Biochemist: Which surface does this antibody Fv cover on its target, a STAS domain-containing protein from Balneolaceae?

Target: MNIIDTHKEGQVLSVTIHSHFNLRTKNKIESRLTPGINKLTINLINCNFIDSEGVIFLHEWLKSGNDLLLKKPPPIFFEILEILELDDLWDLENIIIN

Starting Fv: VH: EVQLVQSGAEVKKPGESLKISCQAFGYDLTKLTVEWIRQMPGQGLEWIGLIEPRVFETNYNENFKGQATLSADKSSSTAYLQWSSLKASDTAMYFCARLPLYFTKKTRKAYWGQGTMVTVSS VL: DVVMTQTPLSLPVTPGEPASISCTSGQSFLTSYALKFLHWYLQKPGQSPKLLIYKLSKRASGVPDRFSGSGSGTDFTLKISRVEAEDVGVYFCSQGLDFPLTFGQGTKLEIK

A model of the two together, with the target as the first chain:
Amino acid sequence: MNIIDTHKEGQVLSVTIHSHFNLRTKNKIESRLTPGINKLTINLINCNFIDSEGVIFLHEWLKSGNDLLLKKPPPIFFEILEILELDDLWDLENIIIN
Amino acid sequence: EVQLVQSGAEVKKPGESLKISCQAFGYDLTKLTVEWIRQMPGQGLEWIGLIEPRVFETNYNENFKGQATLSADKSSSTAYLQWSSLKASDTAMYFCARLPLYFTKKTRKAYWGQGTMVTVSS
Amino acid sequence: DVVMTQTPLSLPVTPGEPASISCTSGQSFLTSYALKFLHWYLQKPGQSPKLLIYKLSKRASGVPDRFSGSGSGTDFTLKISRVEAEDVGVYFCSQGLDFPLTFGQGTKLEIK
């Protein structure tokens, strides 16, 4: 089983993470980002853990002017956002989906 | 300021169907989760399900699968609850709501429609 | 489903006196960050529910400081230090940690 599954359509990369969202996972996502992709949709339903490397990657993605959707982030994601003082900076209503 | 406005009260007979509308003002409905909750007379709150228009997904309470159908119309910023084959026990106040997954200092509010009373009687 | 159980279901209170409502979950909130998904709503007579307390203990906008929330594990408490006539209504605890979203049965607070 791969640690991620990806699907590319137009300018959107859709990712399902089957393990932890850490540096290794981030590197695999980056390897699938081709020129022209400006939206990332990440399904975290099978992901029970994300660390600061995962959150920092997503933050840098947003800082570059790209779009992000996160489905079913684990509770620890929100704790890391608060620690990094990103919880009020990110437009969570537009980023998080259930 | 977000406002959710629901369609008016309905009186139905057993076996009839129901369609309640929930129109969003002050916010683009296509960018938020819309949840549906019912409250039987004198009783508590039951979560029916949600619709996520951004990815066209729904999530239903198992107790209401096969009865409730959630949909949204992007062009009119309106979400719908449909209920098939009503029973007298479906008499309730039905609410649409926007309940943030995670509250922050900036999003310290949950928004509820005014409710739609549905009475099912012979 | 995570069952939320409230006690008492009916709470008559003399104005000016304290009130306390208990909420017990069927599933333990194992971590401090899971507790941030425990909320309380107030439904005043003839109105829709409104957020009262979010993230276990934080007051929603416009909620007076006589309201406080606390708890851990499976046991949670809403307290009103001095009940006022405007506090009449039904109080619901809720959990947003796992679907389906679930609510306590409600506690009807009345002035006696």

Structural biologist: A patch near the C-terminus, where hydrophobic P75, F78, I96 and I97 lie among acidic E79, E82, D88 and E93. Target residues have no prefix; H: and L: mark the heavy and light chains, each numbered sequentially. All structures and outcomes here are computed predictions, untested by experiment.

Biochemist: Is the candidate with H:K31D and H:Y102K going to bind worse?

Structural biologist: Yes, far worse in the prediction. In CDR-H3, H:Y102 rests against F78 and hydrogen-bonds to E82, while H:K31 grazes E93 and N94. No reliable pose emerges afterward. Losing the aromatic ring may hurt, as may placing an acid near E93.

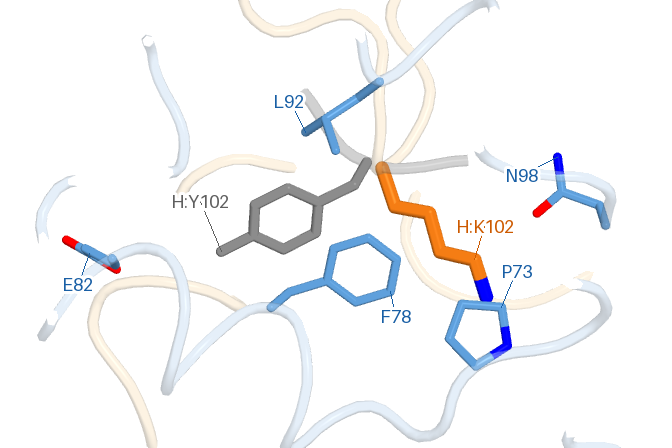
H:Y102K near F78 and E82, with the old side chain gray, the new one orange and target residues blue. These views use one predicted model apiece and draw its polar contacts as dashes; the text counts only contacts that most of the models share.

Biochemist: How would H:E57L with H:R98G change engagement?

Structural biologist: Predicted engagement weakens greatly, leaving no dependable pose. H:E57 forms a salt bridge with K71, and H:R98 with E93; neither leucine nor glycine can supply those charges.

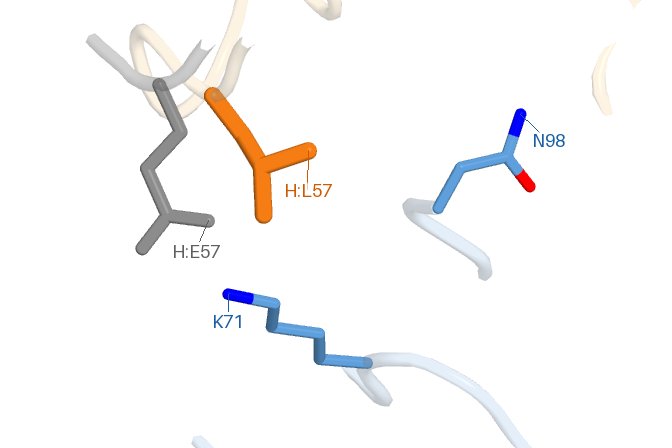
H:E57L, overlaid on the earlier pose, beside K71 and N98.

Biochemist: Where does the candidate with H:K106R, L:T31K and L:G96V stand?

Structural biologist: Ahead in predicted binding, so it becomes the baseline. Like the lysine, H:R106 lies against D88 and hydrogen-bonds to its backbone. Neither light-chain position makes steady contact, before or after. H:K31 gains N94 and H:L101 loses I96, which hardly explains the improvement.

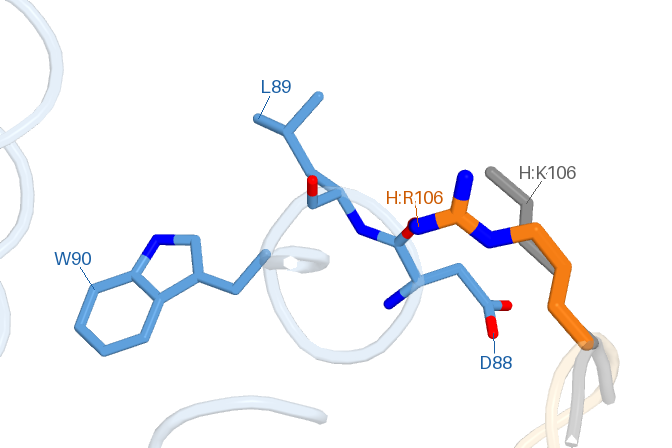
H:K106R beside D88, L89 and W90.

Biochemist: Evaluate H:E52Y with H:F103A: better, worse or equivalent?

Structural biologist: A far worse predicted binder, with no trustworthy pose. In CDR-H2, H:E52 contacts I97 and hydrogen-bonds to the N98 backbone. H:F103 has no steady target contact, though its ring might support CDR-H3.

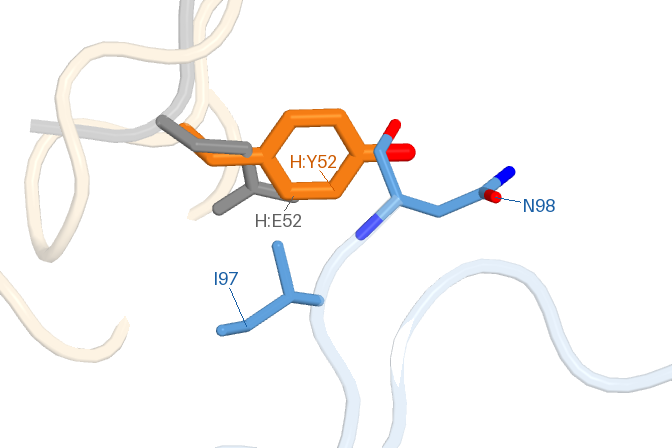
H:E52Y, overlaid on the earlier pose, beside I97 and N98.

Biochemist: Any binding penalty from H:E52Y with L:F37R?

Structural biologist: None; it's a predicted bonus, and both substitutions stay. H:Y52 keeps the I97 contact and N98 backbone bond. L:F37 lies against P75 and F78, whereas arginine only brushes F78. The pose shifts: H:R54 gains a salt bridge with D67, despite approaching positive K39, and H:R98 loses its bridge with E93. Tyrosine evidently can fit here, casting suspicion on H:F103A in the previous candidate.

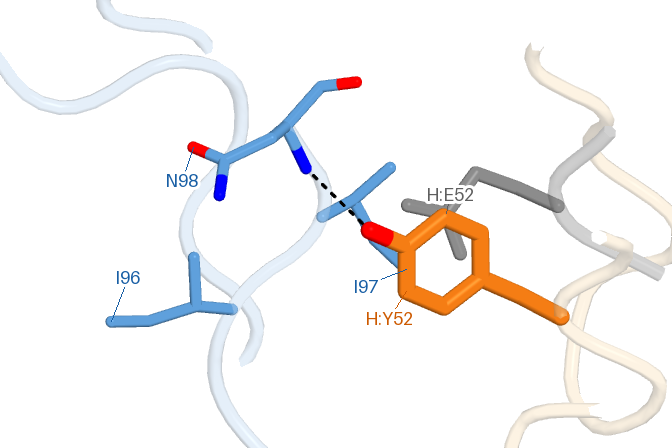
H:E52Y beside I96, I97 and N98.

Biochemist: Does H:L32H with H:T107N weaken or strengthen binding?

Structural biologist: Neither; modelled binding is steady, and the baseline stands. In CDR-H1, histidine just reaches E93, where leucine has no steady contact, while asparagine loosens the threonine's contact with E93. H:T33 gains a hydrogen bond as H:N59 and H:F103 lose theirs, perhaps an even trade.

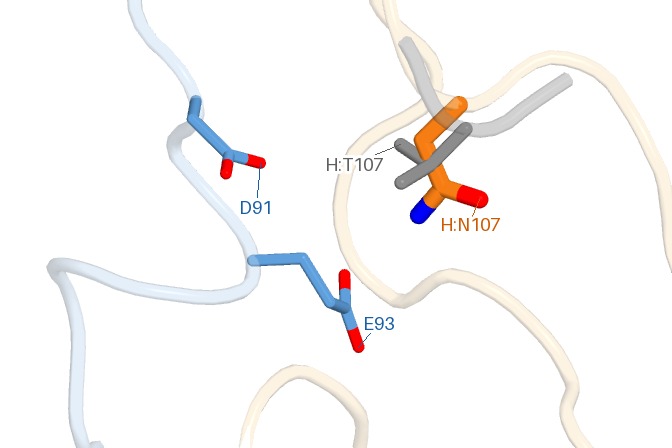
H:T107N beside D91 and E93.

Biochemist: Will H:L32H with H:P100V bind worse?

Structural biologist: No, about equally by prediction, so neither is adopted. Histidine again grazes E93, as does position H:100 with either side chain. H:Y102 packing and the H:F103 backbone bond at E93 disappear without evident net cost.

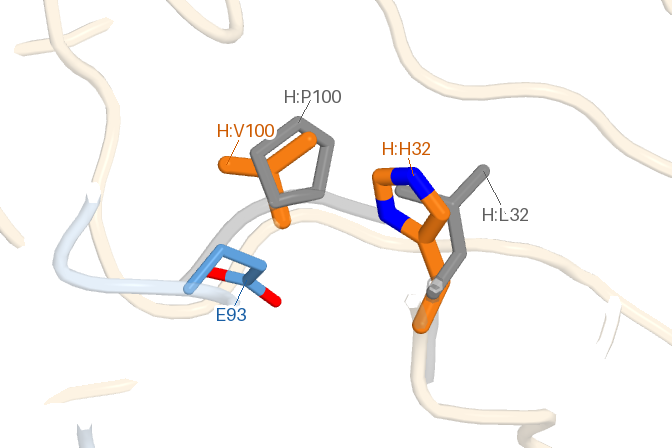
H:P100V and H:L32H beside E93.

Biochemist: How would H:E57F, H:Y102S and H:T107E change engagement?

Structural biologist: They weaken predicted engagement and are dropped. The Fv sits differently: H:F57 trades the K71 salt bridge for a patch including V55, I80 and L84. H:Y102 nestles among F78, L92, E93 and I96, but serine instead hydrogen-bonds to E85. H:E107 loses the threonine's E93 contact, possibly through charge repulsion.

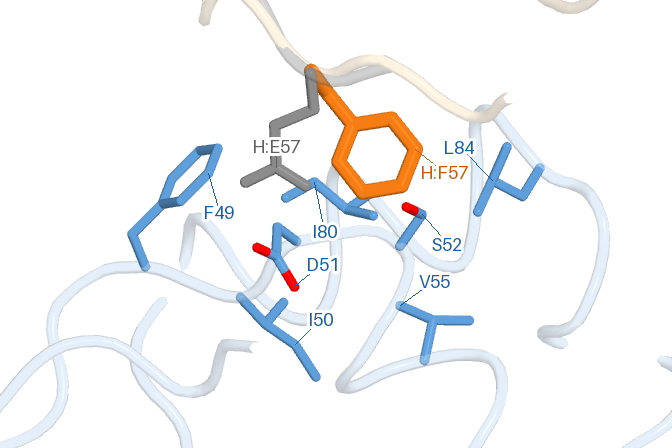
H:E57F near V55, I80 and L84, with the old binder overlaid on the new pose.

Biochemist: Where does H:P53I with L:D98Q stand against the baseline?

Structural biologist: Ahead in the prediction, and both carry forward. Neither position steadily touches the target before or after, and H:F103 loses its backbone bond to E93, so contacts don't explain the gain. Removing a negative charge might suit this acidic surface.

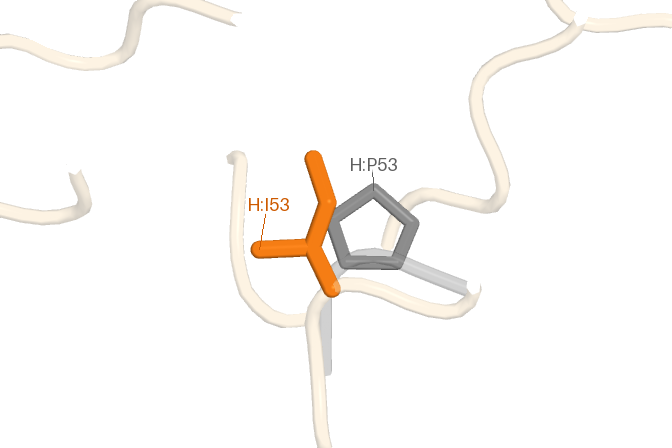
H:P53I, with no target residue close enough to show.

Biochemist: Is H:L29F with H:L32H better, worse or equivalent?

Structural biologist: A better predicted binder, and the new baseline. Position H:29 stays off the target, histidine again skims E93, and H:R54 gains a hydrogen bond to the L68 backbone. Since H:L32H brings no gain in its other pairings, phenylalanine may help by settling CDR-H1, alone or with the histidine.

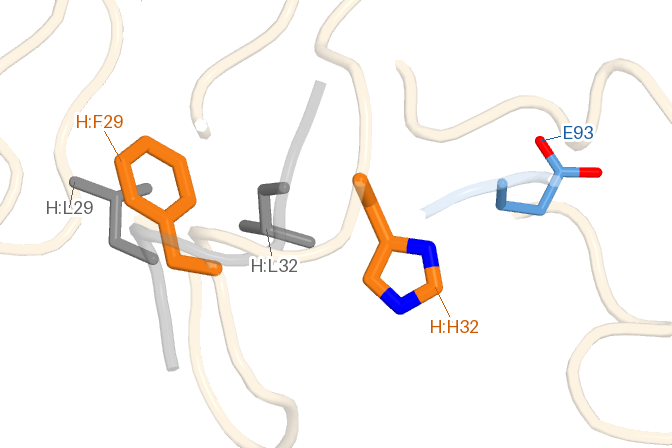
H:L32H and H:L29F, shown with E93.

Biochemist: Any penalty from L:Y33M with L:F99A?

Structural biologist: Yes, a predicted penalty, so the baseline holds. In CDR-L1, L:Y33 lies against F78 and E79, its backbone bonding to E82. Methionine touches F78, E82 and D87 without that bond. In CDR-L3, alanine loses the phenylalanine's contact with N98. Either ring could matter.

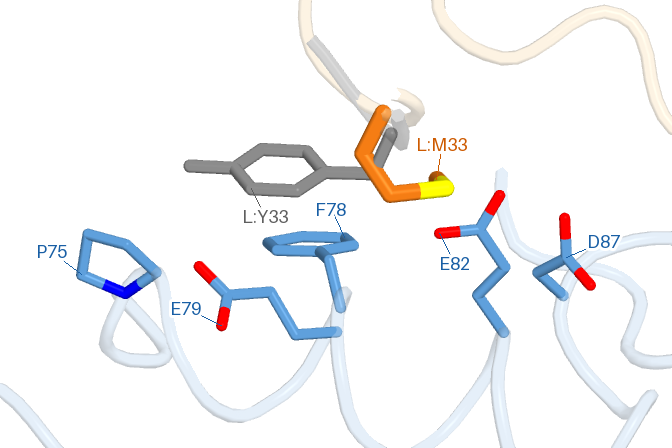
L:Y33M near F78, E79, E82 and D87.

Biochemist: Do H:Y52Q, H:R106Y and L:S32Y weaken or strengthen binding?

Structural biologist: They weaken computed binding and aren't kept. H:Q52 hydrogen-bonds to the I96 and N98 backbones but gives up packing against I97. H:Y106 adds W90 to the arginine's D91 contact while removing a positive charge, and L:Y32 loses the serine's hydrogen bond to E82. The new contacts apparently don't compensate.

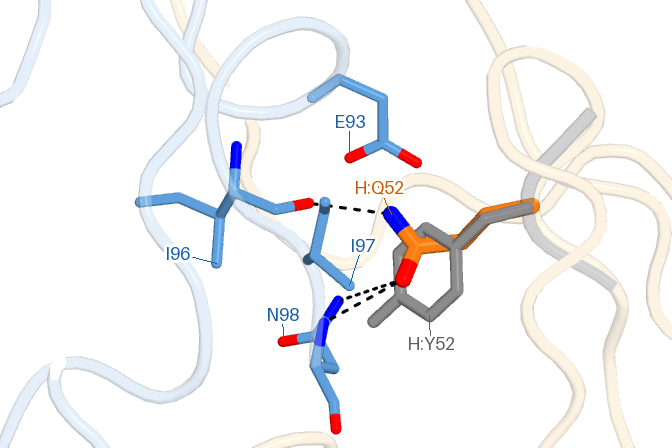
H:Y52Q beside I96, I97 and N98.

Biochemist: Is H:K31G with H:Y52F going to bind worse?

Structural biologist: Yes, worse by prediction, so both are dropped. Glycine barely reaches N94, which the lysine leans on. Phenylalanine still meets I97 but lacks tyrosine's hydroxyl, and the N98 backbone bond disappears. Either loss could be responsible.

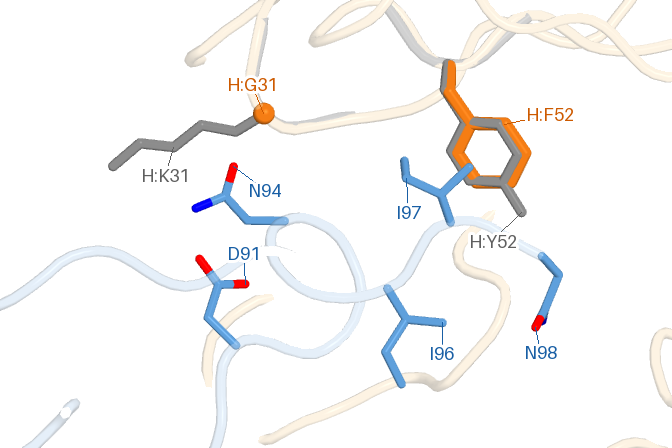
H:Y52F and H:K31G near N94, I97 and N98.

Biochemist: How would H:Y102A with H:R108W change engagement?

Structural biologist: Predicted engagement falls sharply, with no credible pose, and the baseline stays. Alanine cannot fill the tyrosine's place among F78, L92 and I96, and tryptophan cannot reproduce the H:R108 salt bridge with D88.

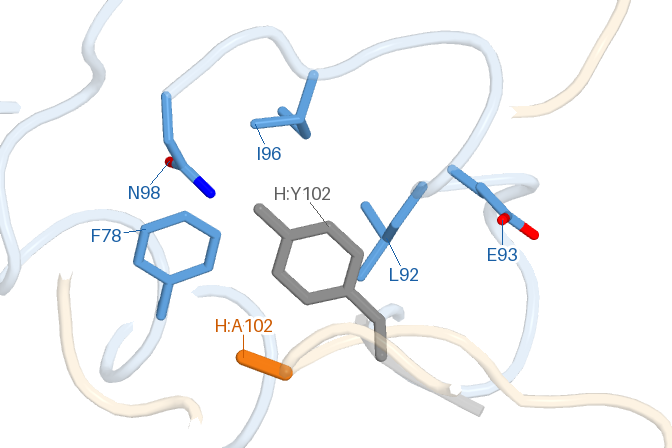
H:Y102A near F78, L92, E93 and I96.

Biochemist: Where does H:P100A with H:F103E stand?

Structural biologist: Far behind the baseline in predicted binding. Alanine, like proline, only grazes E93. The H:F103 backbone bonds to E93 in this baseline, whereas glutamate merely brushes D88 and E93, and H:K105 loses its packing and backbone bonds with D88. An acid between those acids plausibly displaces the loop, though losing proline may also loosen it.

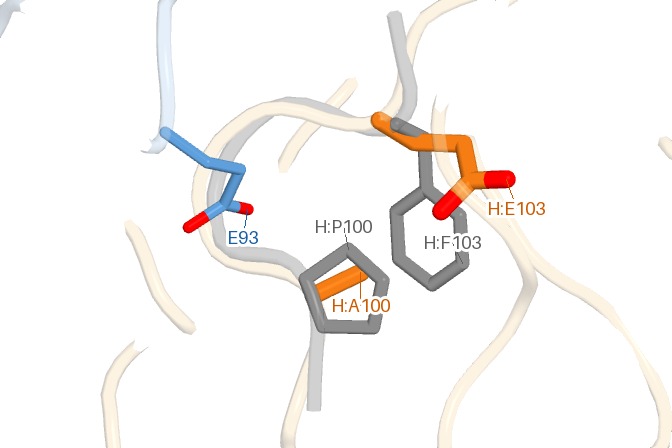
H:F103E and H:P100A beside E93.

Biochemist: Which design comes out best overall?

Structural biologist: The one carrying H:L29F, H:L32H, H:E52Y, H:P53I, H:K106R, L:T31K, L:F37R, L:G96V and L:D98Q. It is predicted to bind far better than the start, with a confidently modelled interface.

Its sequence: VH: EVQLVQSGAEVKKPGESLKISCQAFGYDFTKHTVEWIRQMPGQGLEWIGLIYIRVFETNYNENFKGQATLSADKSSSTAYLQWSSLKASDTAMYFCARLPLYFTKRTRKAYWGQGTMVTVSS VL: DVVMTQTPLSLPVTPGEPASISCTSGQSFLKSYALKRLHWYLQKPGQSPKLLIYKLSKRASGVPDRFSGSGSGTDFTLKISRVEAEDVGVYFCSQVLQFPLTFGQGTKLEIK

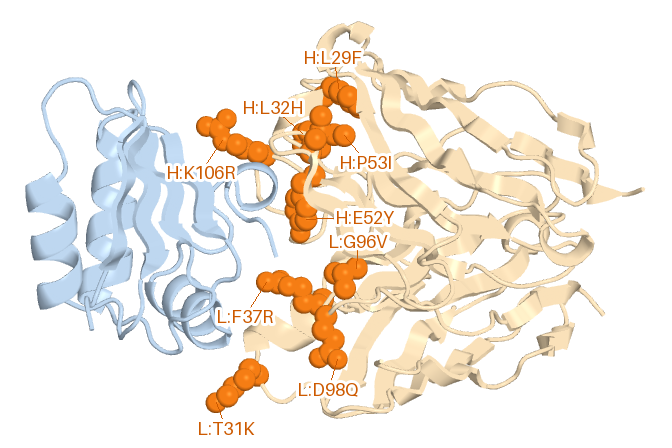
The final complex, with the target pale blue, the binder pale orange and side chains that differ from the start as orange spheres.

Biochemist: What does this target want from a binder?

Structural biologist: The predictions favor aromatic contacts surrounded by complementary charges. H:Y102 covers F78, L92 and I96; H:Y52 combines a ring against I97 with a hydrogen bond to N98; L:Y33 and L:F99 meet F78 and N98 respectively. Basic side chains answer the acids: H:R54 at D67, H:R108 and L:K55 at D88, L:K31 at E79, and L:K36 at E82 and D87. Acidic H:E57 pairs with K71, small polar L:S32 bonds to E82, and the CDR-H3 backbone engages D88 and E93.

Because the substitutions come in groups, individual roles remain inferences. Still, the predictions argue against removing those rings, breaking the salt bridges, or replacing H:F103 with something small or acidic.